Mutating a nanobody against a VTC domain-containing protein

The target was a VTC domain-containing protein from Gammaproteobacteria: MSIDAQLPPRLERYELKYVIPSCLVEPVSDYVLAYCGLDRHSEAAEDNFYRVNSLYFDSPNFLFLRNRMYGKDNRFNMRVRSYGWDALPPYFLEIKQKKANVVIKYRATLSEGEWPGILNDPAYQIREDETSLDSDNKSLFLRLATSYAAEPKILTQYRRRAFASVVDDYARVTMDMDMRCYYQEAYNLLPDPHRMVPYDDETIYDWGGDPGNSVILEIKCHPTQVPTWVLDLTHHFQLYRRSFSKYKTSLLSTLSRDSCPDIGERYSSLYT

The starting nanobody, numbered sequentially along its chain, was: EVQLVESGGGLVQAGGSLRLSCVASGIIFDDDPFAWYRQPPGNERDWVATIDGDSEVYADSVKGRFTVSRDNAKNTLYLQMNSLEPEDTATYYCWDPPGDIWGQGTLVTVSS

Backbone model:
């Protein structure tokens, strides 16, 4: 009998984010392994890091970015996620919403044949799989995309090491490194190593003159019960919570470097 | 080490049925995605189906004939293939998209 039926809904998770230097990846991993195991994807992957791609969408005037910058309640981002260098199907439509300090994630799985027509062909009809959660979440993504005229803005890539607690049913830990991105408005999920630009440097945090490879450490736990070992971890490594968004950080980094006058003017207006 | 091992392939006549299994080592939780791919002789591999939590998504060529499922207690994924046609002849692979782990494959041959 699964004990998950006695836990709060998985959508009500407390997320703790930290920025650490790359030299702490292995010491933190060693500490976490006393309480967690590597997840299956990380255990199998080279150096225990698997590759994640996300194509983020926004309105022409960057409404989702602005809402994130100004901390608006009931904000969200929209993305299409794939894995690995080849970005093979399946693809995942994802909406991550923050409302009243609750993080809610809506996810639908796409076939190769659905991409990209489901998003960029006005004549496209969603298949009659109306009884599945995928159909509901596809419809939500499309409605938001239409309502906000959302289009691709930036493709991000990073490598993730993930852990699941073995001492409780709830805690998860991730470390995301090698963060890179490129701005593009095409419906293209294929990462291009020649066009990808790192943003894990002093754009995130300046580690004191060394070109810092920043790593995002994230801990998800029960909203009312932060495990003692999590508190001990944060004290041991002197970790301080940070607000962080891969979409916001990658996009702002890219727009500040863009030589195109029109894009540069849009970037300046985000700060006025 | 994490491995995916497919089994259940073989020779079957057109119109027949076959059930493929994929045993995954390690801990499987309900929210992990897995995919079935197939590679016909001399051709590129094709996506067949994905299971992701309660979500099941199928390629048009197999929808209505194939069913993907999982048994978390046995760490096993299944592909039930019904109404098999000669064009279903291929080596079938299970794949863990986040980890980029492929099984070694199991051959399915559908004779006319």
């Amino acid at each position: 009998m699964s004990i998950d039926a006695q836990l709060p809904p998985r959508l009500e998770r407390y997320e703790l984010k930290y920025v650490i230097p790359s030299c702490l990846v292995e010491p933190v991993s060693d500490y976490v392994l006393a309480y967690c195991g590597l997840d299956r994807h990380s255990e199998a992957a080279e150096d225990n890091f698997y590759r994640v791609n996300s194509l983020y969408f926004d309105s022409p005037n960057f409404l989702f970015l602005r809402n994130r910058m100004y901390g608006k309640d009931n904000r969200f981002n929209m993305r299409v996620r794939s894995y690995g260098w080849d970005a093979l199907p399946p693809y995942f439509l994802e909406i991550k919403q923050k409302k009243a300090n609750v993080v809610i994630k809506y996810r639908a799985t796409l076939s190769e044949g659905e991409w990209p027509g489901i998003l960029n062909d006005p004549a496209y009809q969603i298949r009659e799989d109306e009884t599945s959660l995928d159909s509901d979440n596809k419809s939500l993504f499309l409605r938001l995309a239409t309502s906000y005229a959302a289009e691709p803005k930036i493709l991000t890539q990073y490598r993730r090491r993930a852990f699941a607690s073995v001492v409780d049913d709830y805690a998860r830990v991730t470390m995301d490194m090698d963060m890179r991105c490129y701005y593009q408005e095409a419906y293209n999920l294929l990462p291009d190593p020649h066009r990808m630009v790192p943003y894990d440097d002093e754009t995130i945090y300046d580690w004191g003159g060394d070109p810092g490879n920043s790593v995002i450490l994230e801990i998800k736990c029960h909203p009312t019960q932060v495990p003692t070992w999590v508190l001990d971890l944060t004290h041991h490594f002197q970790l301080y919570r940070r607000s962080f968004s891969k979409y916001k950080t990658s996009l702002l980094s890219t727009l500040s470097r863009d030589s195109c006058p029109d894009i540069g003017e849009r970037y300046s207006s985000l700060y006025t | 080490e994490v491995q995916l091992v497919e089994s259940g392939g073989g020779l079957v006549q057109a119109g027949g049925s076959l059930r493929l299994s994929c045993v995954a080592s390690g801990i499987i939780f309900d929210d992990d995605p897995f995919a079935w791919y197939r590679q016909p002789p001399g051709n590129e591999r094709d996506w067949v189906a994905t299971i992701d939590g309660d979500s099941e998504v199928y390629a048009d060529s197999v929808k209505g004939r194939f069913t993907v499922s999982r048994d978390n207690a046995k760490n096993t994924l299944y592909l039930q293939m019904n109404s098999l046609e000669p064009e279903d002849t291929a080596t079938y692979y299970c794949w863990d998209p986040p980890g980029d782990i492929w099984g070694q494959g199991t051959l399915v041959t559908v004779s006319s």

All structures and all changes in binding came from prediction, not from measurement.

1. Ala35Trp with Ile101Val reduced predicted binding relative to the starting design, which remained the incumbent. Ala35 in CDR1 had grazed the target's Pro90, and Ile101 in CDR3 had rested against its Ala44. The variant could not be placed reliably, so crowding by tryptophan and lost contact from the shorter valine were only possibilities.

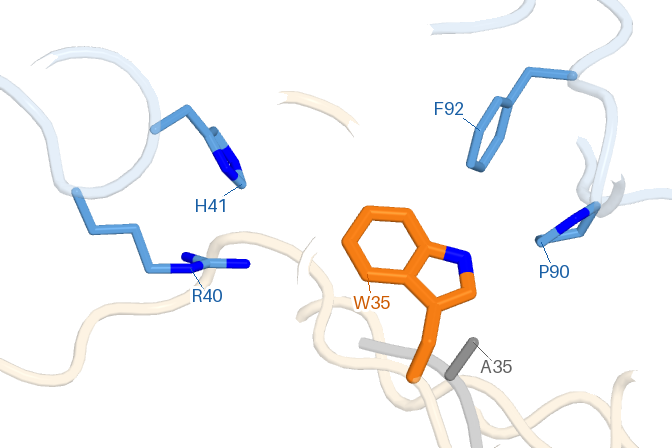
Ala35Trp is shown near target Arg40, His41, Pro90 and Phe92, with the old side chain gray, the new one orange and target residues blue. In every panel, a dashed line is a polar contact in that particular model; only those that persist from model to model count as bonds in the text.

2. Asp52Asn with Asp96Tyr was predicted to be severely damaging. Asp52 in CDR2 had formed a salt bridge with target Arg107, hydrogen-bonded to Thr109 and touched Phe92. Asp96 in CDR3 had paired with target Arg40 and hydrogen-bonded to His41. Both negative charges went at once, and no dependable structure emerged to separate their effects.

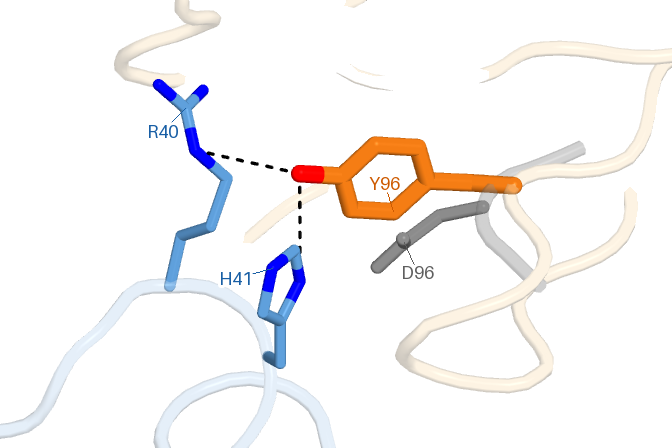
Asp96Tyr is shown with target Arg40 and His41.

3. The variant carrying Ser55Gly and Pro98Val was predicted to bind worse, and its position on the target was uncertain. Glycine removed the CDR2 hydroxyl that had bonded to target Asp134. Valine replaced a rigid CDR3 ring that had nestled among target His41, Tyr50 and Tyr83. Either change might also have loosened its loop.

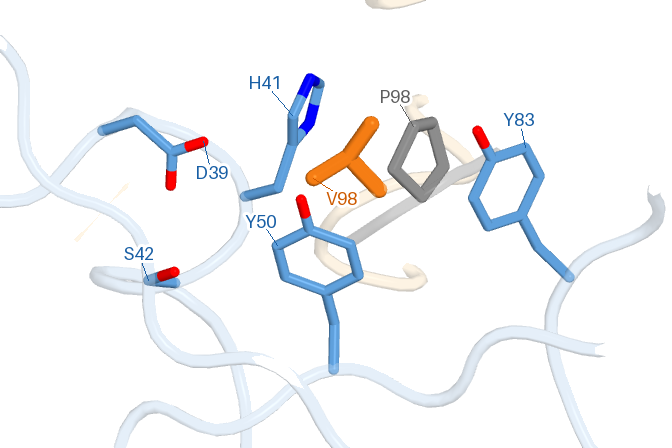
Pro98Val, overlaid on the incumbent's pose, is shown with target His41, Tyr50 and Tyr83.

4. Phe34Tyr with Trp95Val sharply reduced predicted binding. Phe34 in CDR1 had lain against target Arg40, and Trp95 in CDR3 against target Leu88. No trustworthy complex was obtained, but the added hydroxyl may have fitted poorly, or valine may have been too small to cover the leucine.

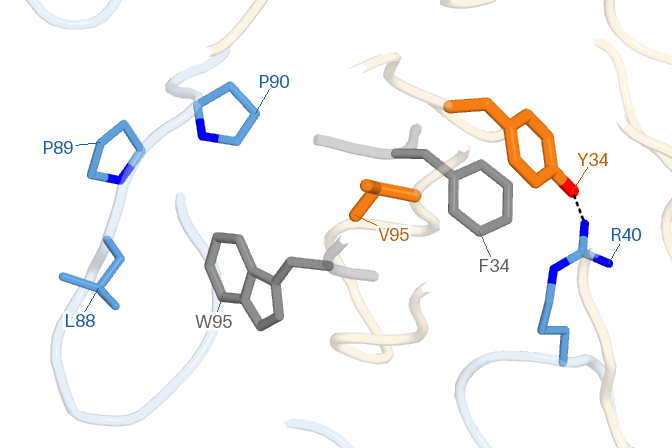
Phe34Tyr and Trp95Val are shown with target Arg40, Leu88, Pro89 and Pro90.

5. Asp31Tyr with Asp54Glu improved predicted binding, and this variant became the incumbent. In CDR1, Asp31 had only brushed target Arg172, whereas tyrosine lightly touched Arg107 as well. In CDR2, Asp54 had made no lasting contact, whereas the longer glutamate just reached target Leu133. The backbone of binder Ser25 also gained a hydrogen bond to target Arg40. These small additions may have helped together, but neither mutation could be credited alone.

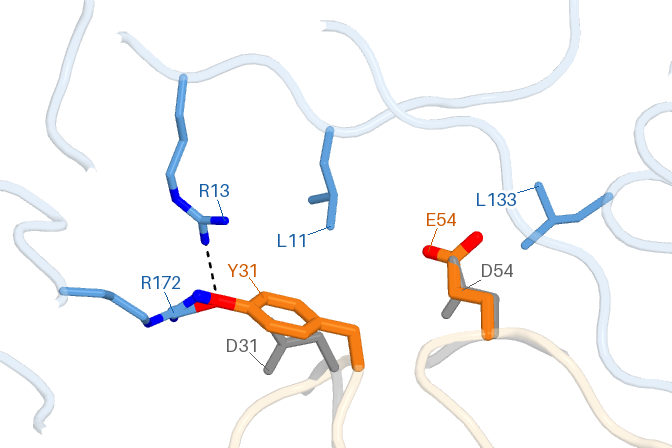
Asp31Tyr and Asp54Glu are shown with target Leu11, Arg13, Leu133 and Arg172.

6. Phe29Met with Ser55Asp was predicted to bind much worse. In the incumbent, Phe29 of CDR1 leaned on target Ala164 and Arg172, while Ser55 hydrogen-bonded to target Thr109 and Asp134. The new contacts could not be established. Like glycine earlier, aspartate lacked the serine hydroxyl, and it may also have been repelled by Asp134.

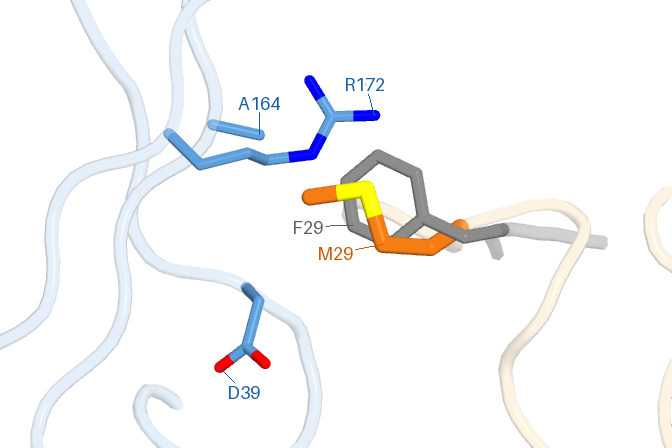
Phe29Met is shown with target Asp39, Ala164 and Arg172.

7. Phe34Met with Asp96Tyr caused a steep fall in predicted binding, again without a reliable pose. Phe34 had covered target Arg40, and Asp96 had touched and hydrogen-bonded to target His41. Tyrosine at 96 had now fared badly with two different partners, suggesting that this spot preferred a small acidic group, although the mutation was never tested alone.

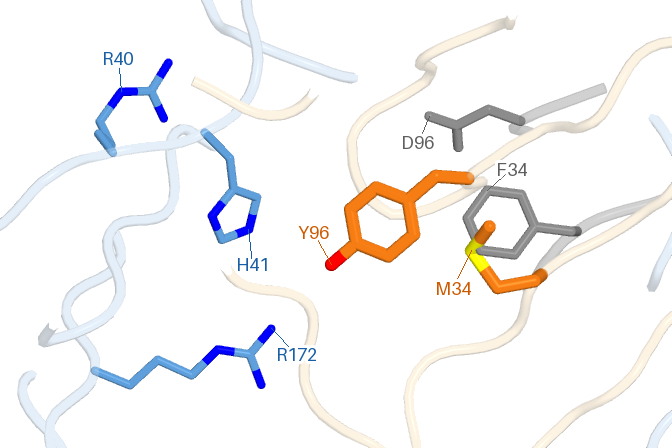
Asp96Tyr and Phe34Met are shown with target Arg40, His41 and Arg172.

8. Glu56Ile with Pro98Glu was predicted to be very damaging and gave no well-defined complex. Glu56 in CDR2 had merely skimmed target Thr131 and Asp134, whereas Pro98 had sat against the rings of target His41, Tyr50 and Tyr83. That made the proline the likelier loss, since a flexible, charged side chain would be a poor substitute on this aromatic patch.

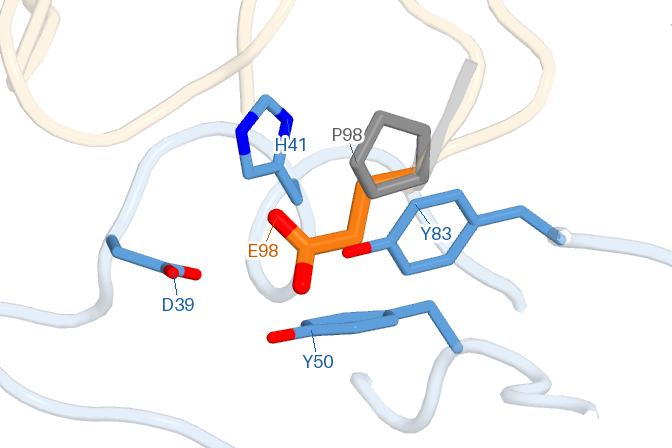
Pro98Glu, overlaid on the incumbent's pose, is shown with target Asp39, His41, Tyr50 and Tyr83.

9. Ile27Leu with Ala35Pro greatly reduced predicted binding, leaving the variant's placement unresolved. Both CDR1 residues had made only faint contacts, Ile27 with target Leu38 and Arg40, and Ala35 with target Pro90. These did not explain so large an effect. Proline, which restricts the backbone and lacks an amide hydrogen, may have disturbed the nanobody itself.

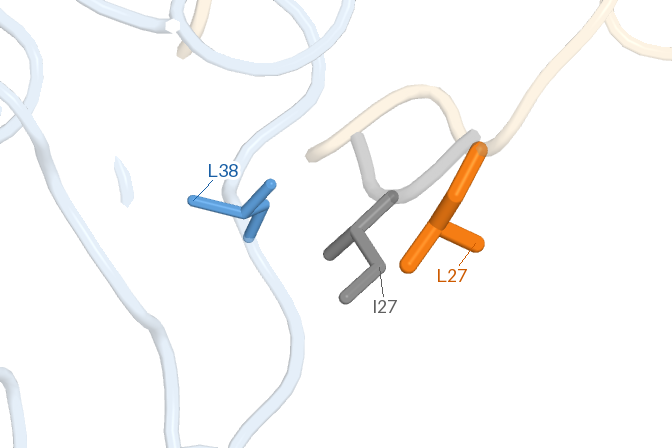
Ile27Leu is shown with target Leu38.

10. Phe29Arg with Asp52Ala was predicted to be advantageous, and the pair joined the incumbent. Arginine gave up the phenylalanine's close fit against target Ala164 and Arg172, keeping only a light touch on Ala164. Alanine stayed against target Phe92 but lost the salt bridge to Arg107. The contacts did not account for the gain, though they implied that this bridge was dispensable and cast suspicion back on Asp96Tyr in variant 2.

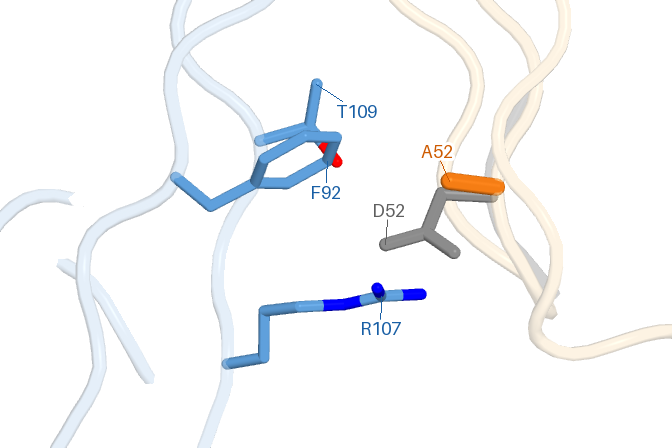
Asp52Ala is shown with target Phe92, Arg107 and Thr109.

11. With Glu56Asp and Gly99Glu, predicted binding dropped substantially, and no convincing arrangement was found. Glu56 had been in slight contact with target Thr131 and Asp134, and aspartate kept its charge. Gly99 in CDR3 had passed close to target His41, Ala44 and Ala45, where there may have been little room for a side chain.

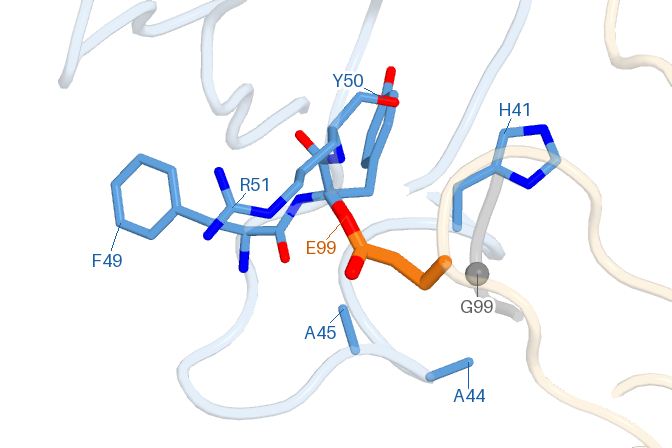
Gly99Glu is shown with target His41, Ala44, Ala45 and Tyr50.

12. Tyr58Asn with Gly99His was predicted to bind worse. Asparagine lost the CDR2 tyrosine's glancing contact with target Ser111, while histidine settled against target Tyr50. Elsewhere, binder Asp32 lost a hydrogen bond to target His41, Asp96 no longer pressed against that histidine, and Trp47 left target Ser111. Binder Asp60 gained a backbone hydrogen bond to target Glu112 but came close to its like charge. A larger residue at 99 may have shifted the interface.

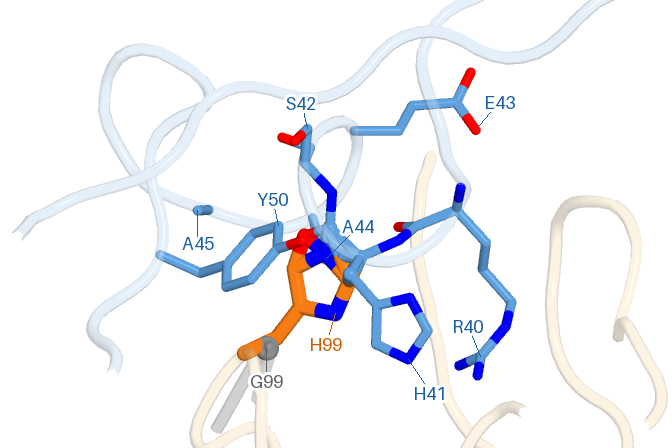
Gly99His is shown with target Arg40, His41, Ala44, Ala45 and Tyr50.

13. Pro33Phe with Pro98Tyr markedly reduced predicted binding. Pro33 in CDR1 had touched target Phe92, and phenylalanine reached Tyr83 and Pro90 too. Tyr98 kept the proline's partners, target His41, Tyr50 and Tyr83. Binder Tyr31 gained contact with target Arg172, but binder Pro97 came away from target Pro90. Touching more of the target was not enough, perhaps because the prolines had held their loops in shape.

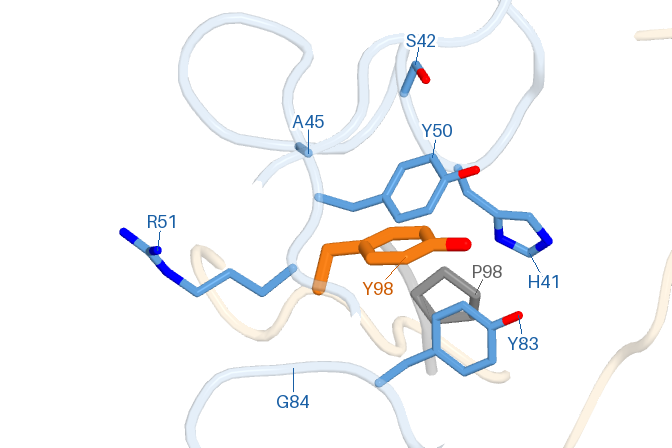
Pro98Tyr is shown with target His41, Tyr50 and Tyr83.

14. Tyr31Met with Thr50Val was predicted to be damaging. In the incumbent, Tyr31 both lay against target Arg107 and made a backbone hydrogen bond with it, and methionine kept only the bond. In CDR2, valine preserved the threonine's contacts with target Pro90 and Thr109. Losing an aromatic ring beside the arginine was a plausible cause, though the missing threonine hydroxyl could also have mattered.

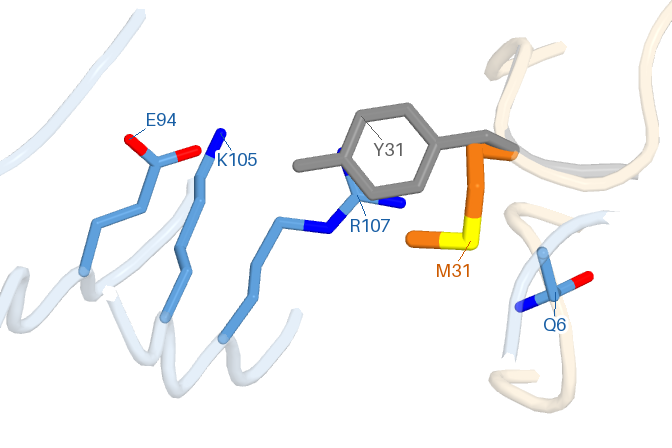
Tyr31Met is shown with target Glu94, Lys105 and Arg107.

15. Trp95Phe with Asp100Asn improved predicted binding, making this variant the incumbent. Phenylalanine rested on target Leu88 as tryptophan had, and neither residue at CDR3 position 100 made a persistent contact. The contacts left the gain unexplained. A more compact ring may have suited the site, where the much smaller valine had accompanied a large loss, or removing an unpaired charge may have helped.

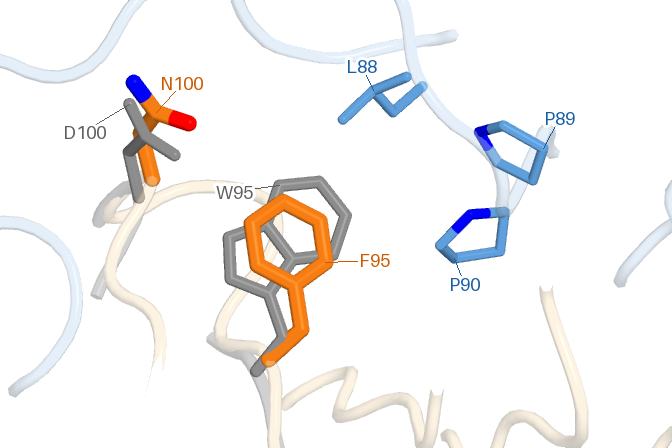
Trp95Phe and Asp100Asn are shown with target Leu88, Pro89 and Pro90.

Variant 15 was the best overall, with a confidently modelled interface and far better predicted binding than the start. It carried Phe29Arg, Asp31Tyr, Asp52Ala, Asp54Glu, Trp95Phe and Asp100Asn: EVQLVESGGGLVQAGGSLRLSCVASGIIRDYDPFAWYRQPPGNERDWVATIAGESEVYADSVKGRFTVSRDNAKNTLYLQMNSLEPEDTATYYCFDPPGNIWGQGTLVTVSS

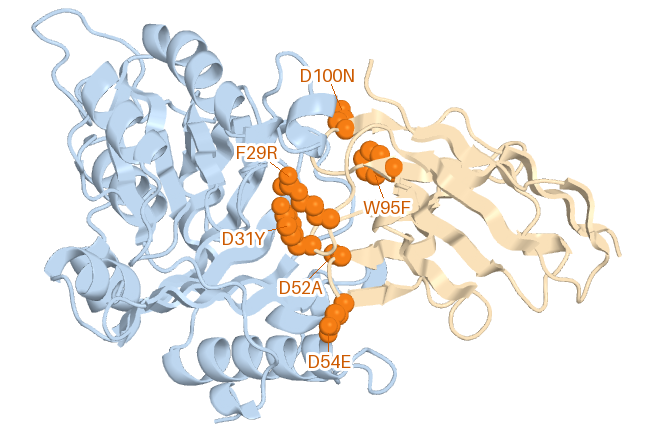
The final complex is shown with the target pale blue, the binder pale orange and side chains that differ from the start as orange spheres.

Because mutations came in pairs, the preferences of single positions remained inferences. At the target's helical Arg40 and His41, the predictions favored a binder with aromatic Phe34 and acidic Asp96, supported by Asp32. They favored compact, rigid Pro98 against target His41, Tyr50 and Tyr83, and Pro33 and Ala52 against target Phe92. The target's Leu88 to Pro90 loop suited the binder's Phe95, Pro97 and Thr50. Binder Ser55 supplied a hydroxyl for target Thr109 and Asp134, and tyrosine was the favored residue at 31, near target Arg107.

The binder's framework also took part in the model, although it was never varied. Tyr37 hydrogen-bonded to the backbone of target Pro89, Trp47 lay against target Pro89, Ser111 and Glu112, and Asp60 and Lys63 paired with target Arg127 and Asp129, respectively.

The predictions argued against replacing the binder's Pro98, Phe34 or Ser55, putting tyrosine at 96, or giving up the small Ala35 and Gly99. They favored keeping these close-fitting residues over adding bulk for extra contact, and they did not require a salt bridge to target Arg107.